# A nanobody interface on an Actinomyces Imm1 family immunity protein

The nanobody covered a surface built mostly from strands of the target, an Imm1 family immunity protein from Actinomyces. This surface combined aromatic and small nonpolar side chains with exposed backbone and several acidic residues.

Target sequence: MTERKDADMSAKHTVSWDDESGGHDSTESVDTIDLLIRKLNGLSRNCVMIFDDPQTIGVGGGENGKVIVYRTEDGATFYNLIGDQKADGTTELFACGQPGEFPDRTIVDIGIAALAVREFLSGKPSSFVWEMDE

Starting nanobody sequence: EVQLLESGGGEVQPGGSLRLSCAASGFTISDYWMSWYRQAPGKQREWVSTILTSGRIFYAESVKGRFTISRDNAKNTLYLQMSSLRAEDTAVYYCARDLGRGSGRFRPDVDVWGQGTLVTVKP

Predicted structure:
């Protein structure tokens, strides 16, 4: 299994994202990706997906500042970022072209998501809690 | 046995209107998320609209303001009212039952599809 490379703040990443004019694909720096995540609104801007083959990390949602963060390192095993591990409810979100009732424990604030994505792209071990999506 | 049966497709002139129906049997549509999808020739199937059990409604940006999803619980039927139709709306339209379970994979949770009904918007 290939280890992630050392952090490179100037590195560019393949990104799919959306706005009022539709979906876009581009190559962006970590700082630009951070801005795209922070602009999520759960309506016209509801998805930012970053592809670092074989790895993908995505952020969906944005209504009331609430998002889901999703990643895979191999295209076969998938994980969700966990916020409040004890949360027992669900919240309706529109995320990456999908309306869904998402478990509240997988819903985090946009700021937390942006930090988690930056950490992921840096190649550092995660300081966040992730749970396998079966 | 659970089934979805679409009807109402046909040919229409640009700017015209059409209403699609989806008769559900084997379950109560108000207990599920119900969706419309479409597939244009040579393209991937794309989401059009969903009505949630709560009654909350979502539309794809490409159809917002032109299409209206609704349901008639007494008839157990889902509808899609289409207006201001354009050539790019030409597609086979599918009714779908969605279990509504959000996953971190950002994929719809559709477990039942209809057979589809063709809508053709003339050039």

All structures and outcomes here were predicted by a structural model and, though plausible, remain untested by experiment. Numbering runs sequentially along each chain and follows no antibody scheme. Each candidate was made from, and compared with, the parent sequence, meaning the best design up to that point.

## CDR3 and the acidic residues around the site

The first candidate carried R56H's histidine in CDR2 together with a CDR3 swap: R56->H/R105->N. Binder R56 had formed a salt bridge with target E63, while binder R105 lay against target F78 and paired with D133. Predicted binding was weaker. The model could not place the candidate reliably, so the loss of charge pairing was only a possible cause.

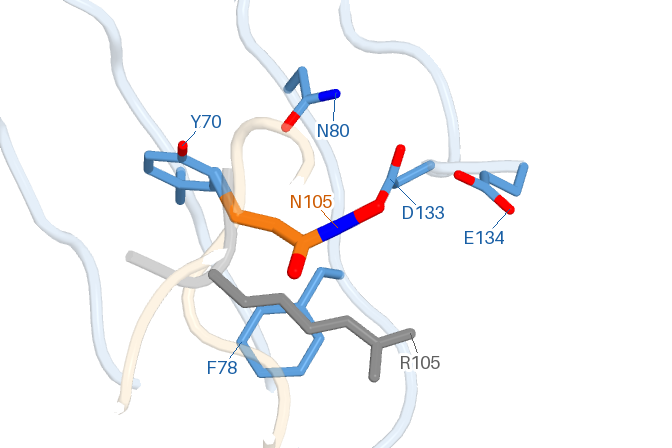
Binder R105->N near target Y70, F78, N80 and D133, with the old side chain in gray, the new one in orange and target residues in blue. The close-ups each come from a single predicted structure, whose polar contacts are dashed; the text counts only contacts that most of the models share.

G100->R/R105->W altered the same arginine along with binder G100, whose backbone had hydrogen-bonded to that of target E101. The calculation disfavored the pair and gave no dependable pose. Bulky replacements may have disturbed the shape of CDR3.

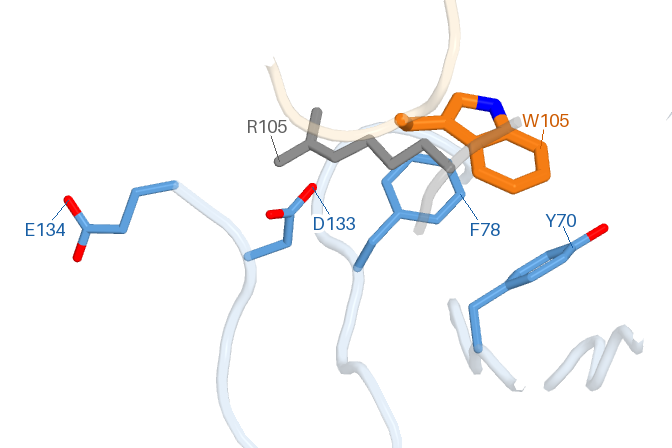
Binder R105->W beside target Y70, F78, D133 and E134.

In R56->K/G102->K, lysines replaced the binder arginine paired with target E63 and another glycine bonded to the backbone of target E101. The modelled interaction got weaker, and its geometry was uncertain. Adding positive charge near an acidic surface was evidently not sufficient.

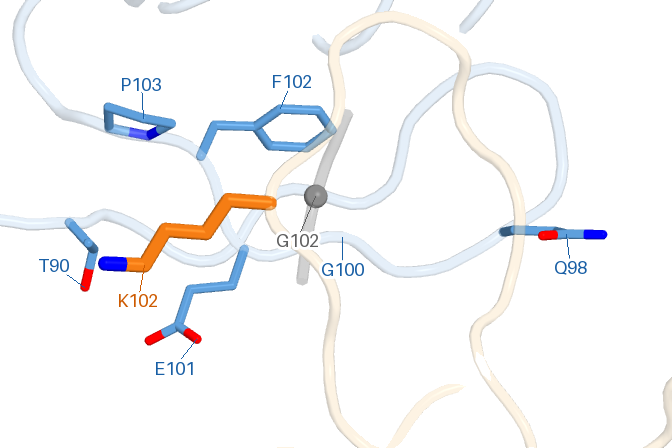
Binder G102->K with target Q98, G100, E101, F102 and P103.

G100->S/R105->G changed the binder residues that had met the target's E101 backbone and its F78 and D133 side chains, respectively. Predicted binding weakened, and the starting sequence remained the parent. No clear arrangement emerged, although removing the side chain at 105 could have left target F78 uncovered.

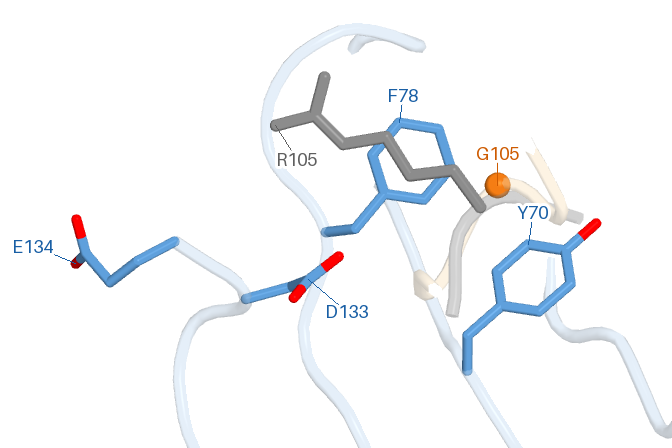
Binder R105->G near target Y70, F78, D133 and E134.

R105->I/F106->P replaced the arginine at target F78 and D133 and its neighbor, binder F106, which had reached target M49, G60, I68, Y70, A95 and C96. Predicted binding was stronger, and both swaps were carried forward. Binder I105 rested on target Y70 and F78, and P106 on target I68, Y70, A95, C96 and F102. Binder G104 gained a backbone hydrogen bond to target N80, while binder G100 and G102 lost their bonds to target E101. The loop seemed to have resettled on the nonpolar patch, though neither swap could be credited alone.

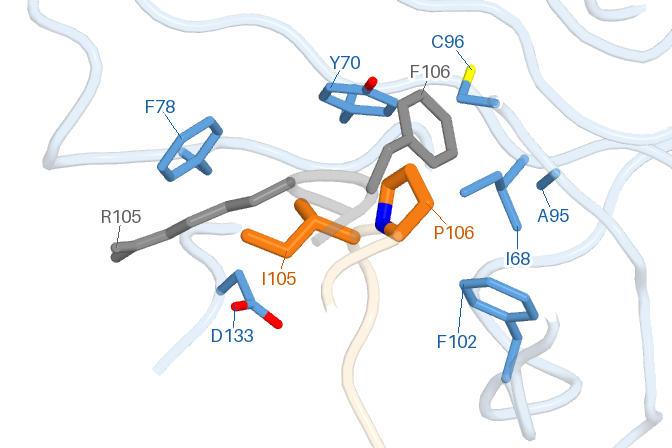
Binder R105->I/F106->P among target I68, Y70, F78, A95, C96 and F102.

## CDR2 and the surface around target E92 and P99

Binder S54, a hydrogen-bond partner of target E92, was changed by S54->Y. The modelled interaction got much weaker, with no trustworthy placement. Tyrosine retains a hydroxyl, but its ring probably held that group too far out to substitute for serine.

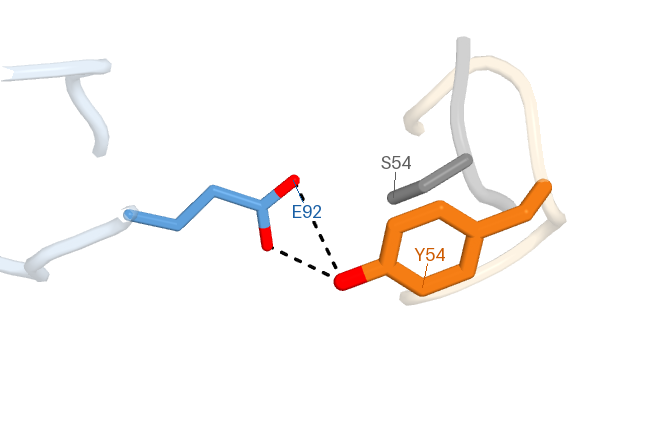
Binder S54->Y and target E92.

F58->W enlarged a binder ring that had lain on target F94 and P99. The calculation favored this swap, and it entered the parent sequence. W58 kept those contacts and extended to target E92 and L93, suggesting that the broader indole covered more of the strand surface.

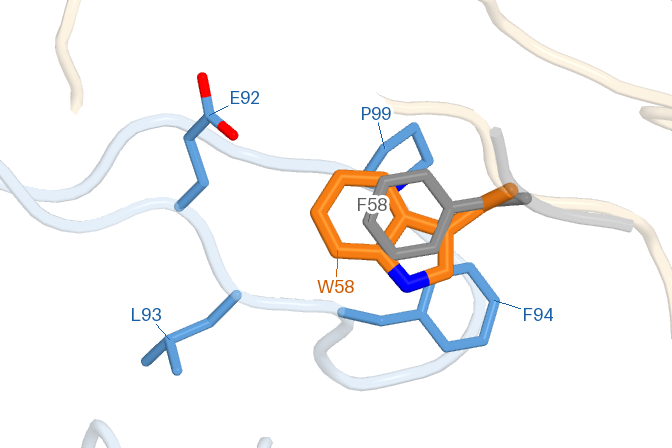
Binder F58->W against target E92, L93, F94 and P99.

The swap T50->Q lengthened a binder side chain that had rested on target P99. Predicted binding was far weaker. Q50 still touched the proline, but binder W58 lost contact with target E92. The longer polar side chain may have crowded the nearby tryptophan.

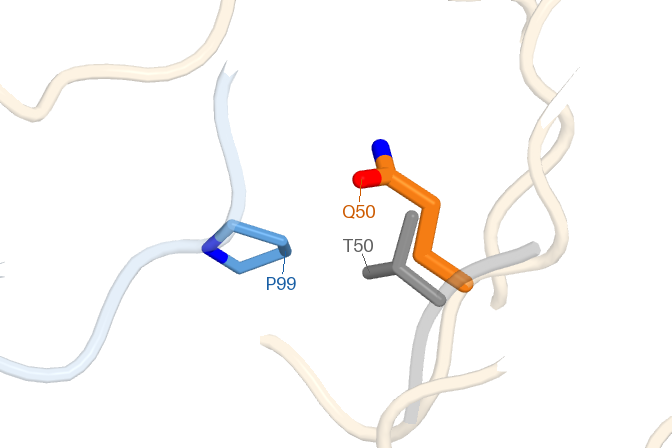
Binder T50->Q next to target P99.

W58->V/S103->V replaced the binder tryptophan spanning target E92, L93, F94 and P99, and a CDR3 serine hydrogen-bonded to target D133. This candidate was strongly disfavored by the calculation and could not be positioned with confidence. Valine offers neither a broad ring nor a hydroxyl, so either loss might have contributed.

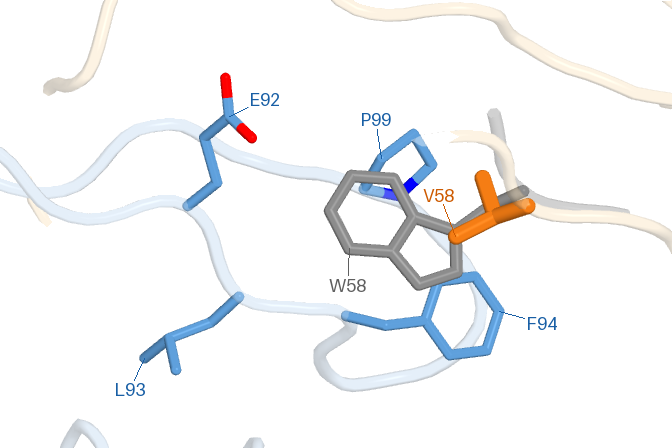
Binder W58->V with target E92, L93, F94 and P99.

## The nonpolar patches and target Q98

P106->F restored the starting residue where the binder's proline had touched target I68, Y70, A95, C96, Q98 and F102. The modelled interaction became much weaker. No reliable pose was available to explain this; in this sequence, proline may have been needed to restrain CDR3.

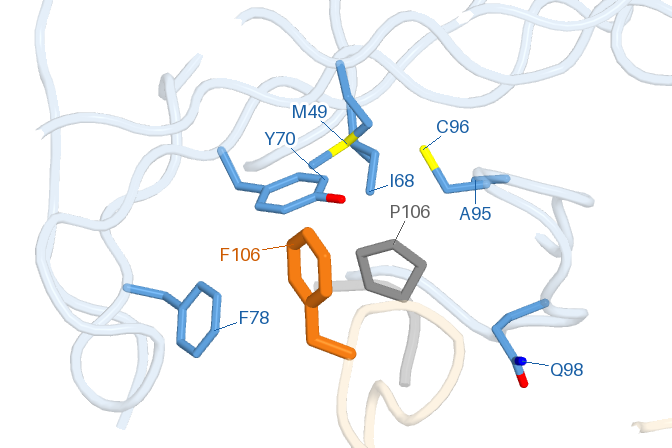
Binder P106->F, laid onto the earlier design's pose, near target M49, I68, Y70, A95 and C96.

W58->L changed only the binder residue lying across target E92, L93, F94 and P99. Predicted binding weakened sharply. Leucine merely grazed P99, and hydrogen bonds disappeared between binder S54 and target E92 and from binder S103 and G104 to target D133. These losses in both loops suggested that a large aromatic group helped orient the whole nanobody.

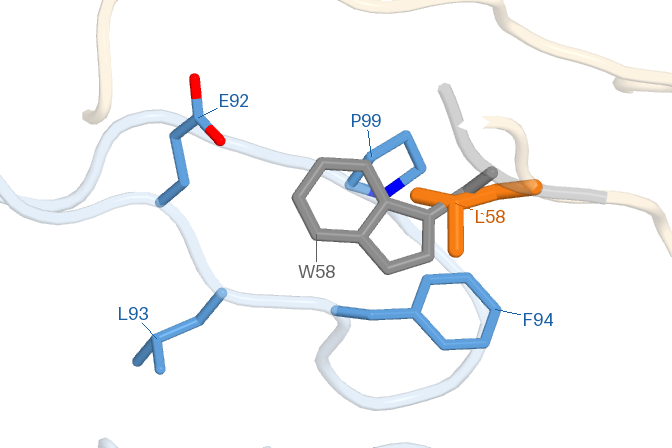
Binder W58->L beside target E92, L93, F94 and P99.

Binder P108 had leaned on target Q98 before the swap P108->E. The calculation strongly disfavored the change, although E108 made a backbone hydrogen bond to Q98. The contacts alone did not explain the size of the effect. Greater loop flexibility or a negative charge near an acidic target might have been responsible.

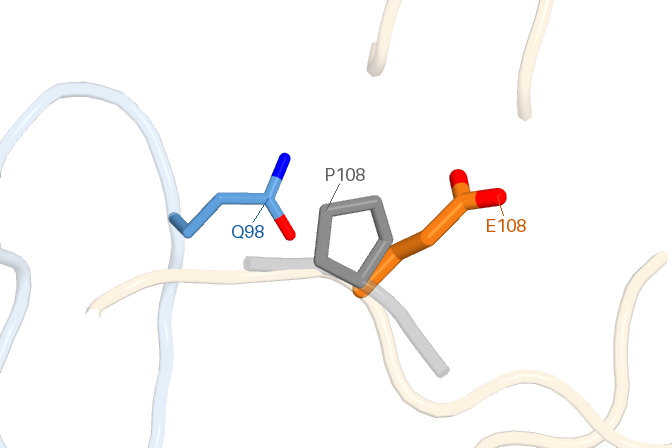
Binder P108->E and target Q98.

## The loops facing target E92, E101 and F78

L52->S/G102->W shortened a binder residue resting on target E92 and enlarged one that had only brushed target E101. The modelled interaction got stronger, and this candidate became the parent sequence. S52 hydrogen-bonded to target E92, while W102 lay along target P99, G100 and E101. Binder W33 also reached target E92, and binder W58 lost contact with target L93. A hydroxyl plausibly suited the carboxylate better than leucine had, but this comparison did not separate the swaps.

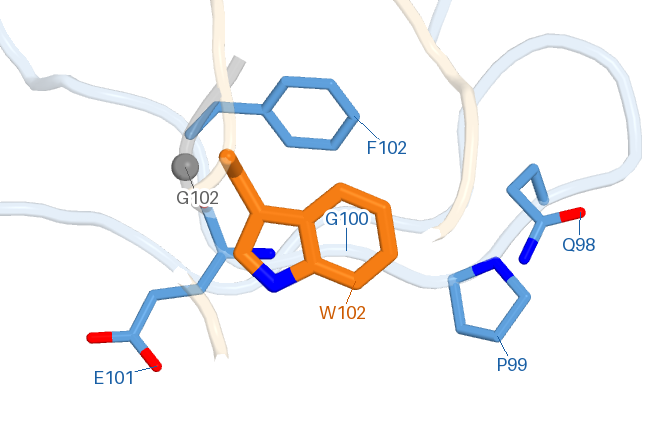
Binder G102->W along target Q98, P99, G100, E101 and F102.

W33->R/G104->L altered the CDR1 tryptophan covering target E92, P99, G100 and E101, and the CDR3 glycine whose backbone bonded to target N80. Predicted binding was much weaker, and the model settled on no convincing complex. Loss of the aromatic surface and crowding of the loop were both possible causes.

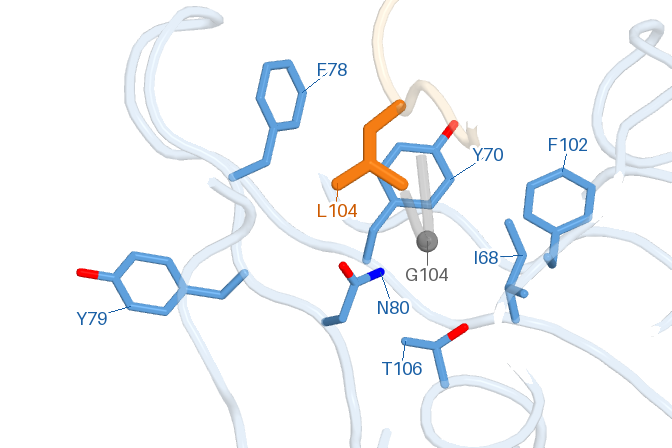
Binder G104->L, laid onto the earlier design's pose, near target Y70, F78, N80 and F102.

W102->G/R107->L removed the binder indole from target P99, G100 and E101 and replaced an arginine in marginal contact with target F78, Q98 and D133. Predicted binding was essentially unchanged, and the parent sequence was kept. G102 only skimmed target P103, as L107 did target Q98. Unless the swaps offset each other, W102 contributed less than its contacts implied.

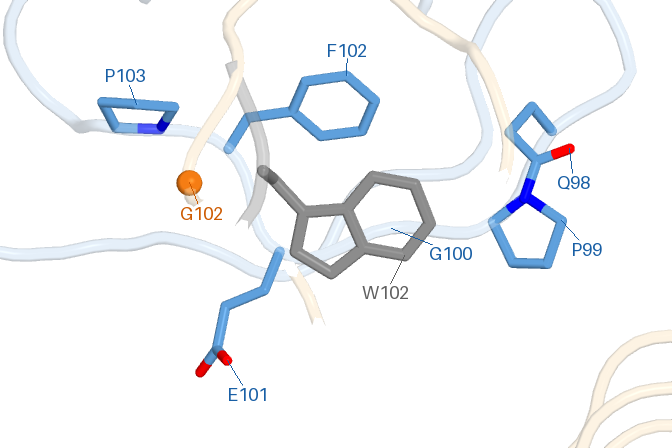
Binder W102->G with the target stretch from Q98 to P103.

R56->N removed the charge from a binder residue that now formed salt bridges with target E63 and E92. The calculation disfavored it. N56 hydrogen-bonded to E92 but no longer engaged E63, consistent with a need for arginine's reach and charge together.

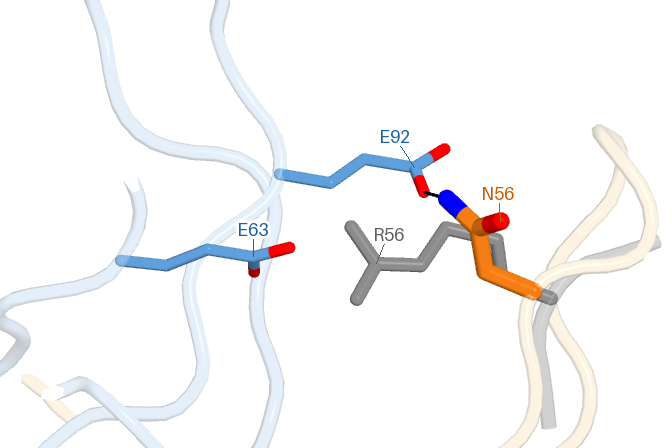
Binder R56->N with target E63 and E92.

W102->G/P106->F reverted the binder tryptophan on target P99, G100 and E101 and the proline on target I68, Y70, A95, C96 and F102. The modelled interaction stayed about the same, so the parent sequence was retained. F106 kept the proline's partners and added target G60. Binder G100 and G102 regained backbone bonds to target E101, while binder S103 and I105 lost contact with target D133. CDR3 thus appeared to have an alternative, comparable arrangement.

This candidate differed from the strongly disfavored P106->F candidate only in having serine instead of leucine at binder position 52. That comparison supported a benefit from S52, at least in this background, and showed that the preference for proline depended on the surrounding sequence.

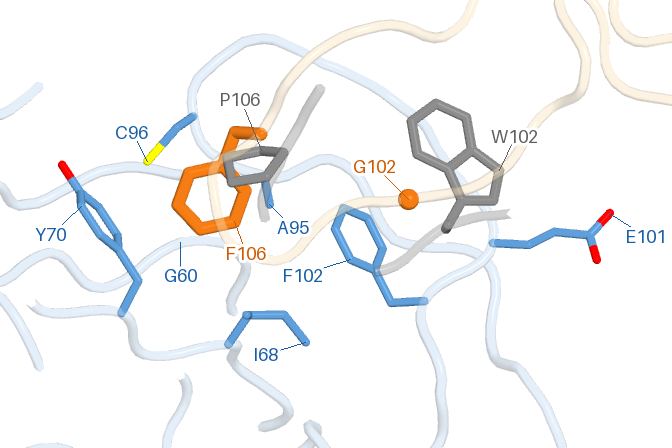
Binder W102->G/P106->F among target G60, I68, Y70, A95, C96, E101 and F102.

I105->T put a smaller, more polar residue where the binder had touched target Y70, F78 and D133. Weaker binding was predicted. T105 stayed against the aromatic rings but lost D133, and its hydroxyl was probably a poorer match for those rings than isoleucine's hydrocarbon.

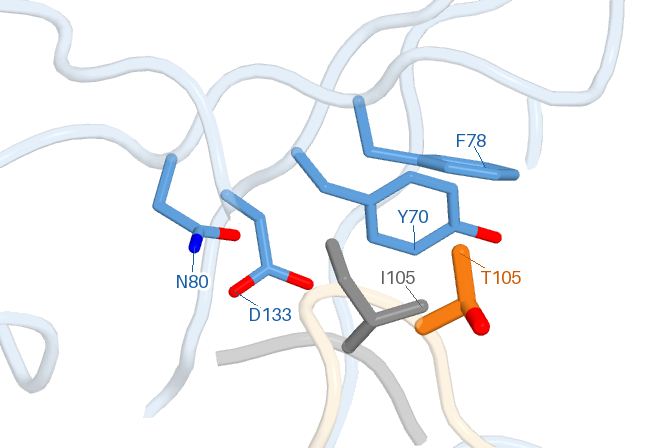
Binder I105->T near target Y70, F78, N80 and D133.

## The interface as a whole

The best design carried L52->S/F58->W/G102->W/R105->I/F106->P. Its predicted binding was far stronger than that of the starting nanobody, and confidence in the modelled interface was moderate.

Final nanobody sequence: EVQLLESGGGEVQPGGSLRLSCAASGFTISDYWMSWYRQAPGKQREWVSTISTSGRIWYAESVKGRFTISRDNAKNTLYLQMSSLRAEDTAVYYCARDLGRWSGIPRPDVDVWGQGTLVTVKP

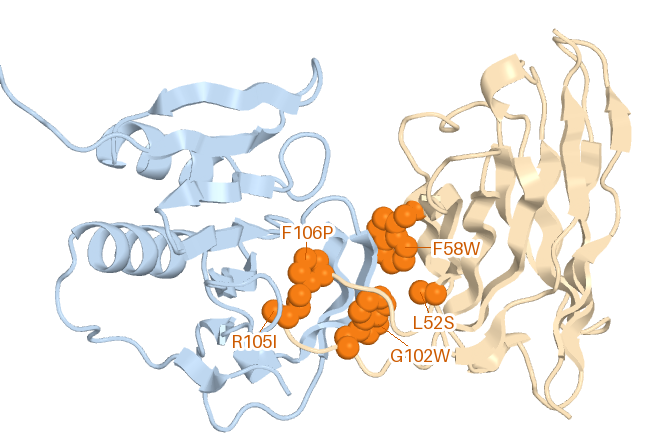
The whole final complex, with the target in pale blue, the binder in pale orange and side chains that differ from the start as orange spheres.

The predictions favored broad aromatic coverage around target F94 and P99. Tryptophan was the best residue tried at binder position 58, accompanied by W33, framework W47 and a compact T50. Around target E92, they favored small hydrogen-bond donors at binder positions 52 and 54, with arginine at 56 also reaching target E63.

In CDR3, the predictions favored nonpolar isoleucine at 105 against target Y70 and F78, and proline at 108 against target Q98. Binder position 106 covered target I68, Y70, A95 and C96 with proline, or comparably with phenylalanine when binder S52 and G102 were present. Binder S103 and G104 supplied hydrogen bonds to target D133 and N80, whereas binder W102 appeared dispensable.

The clearest changes to avoid, by these predictions, were a smaller aliphatic residue at binder position 58, a larger side chain at 50 or 54, loss of the charge at 56, a small polar residue at 105 and glutamate at 108.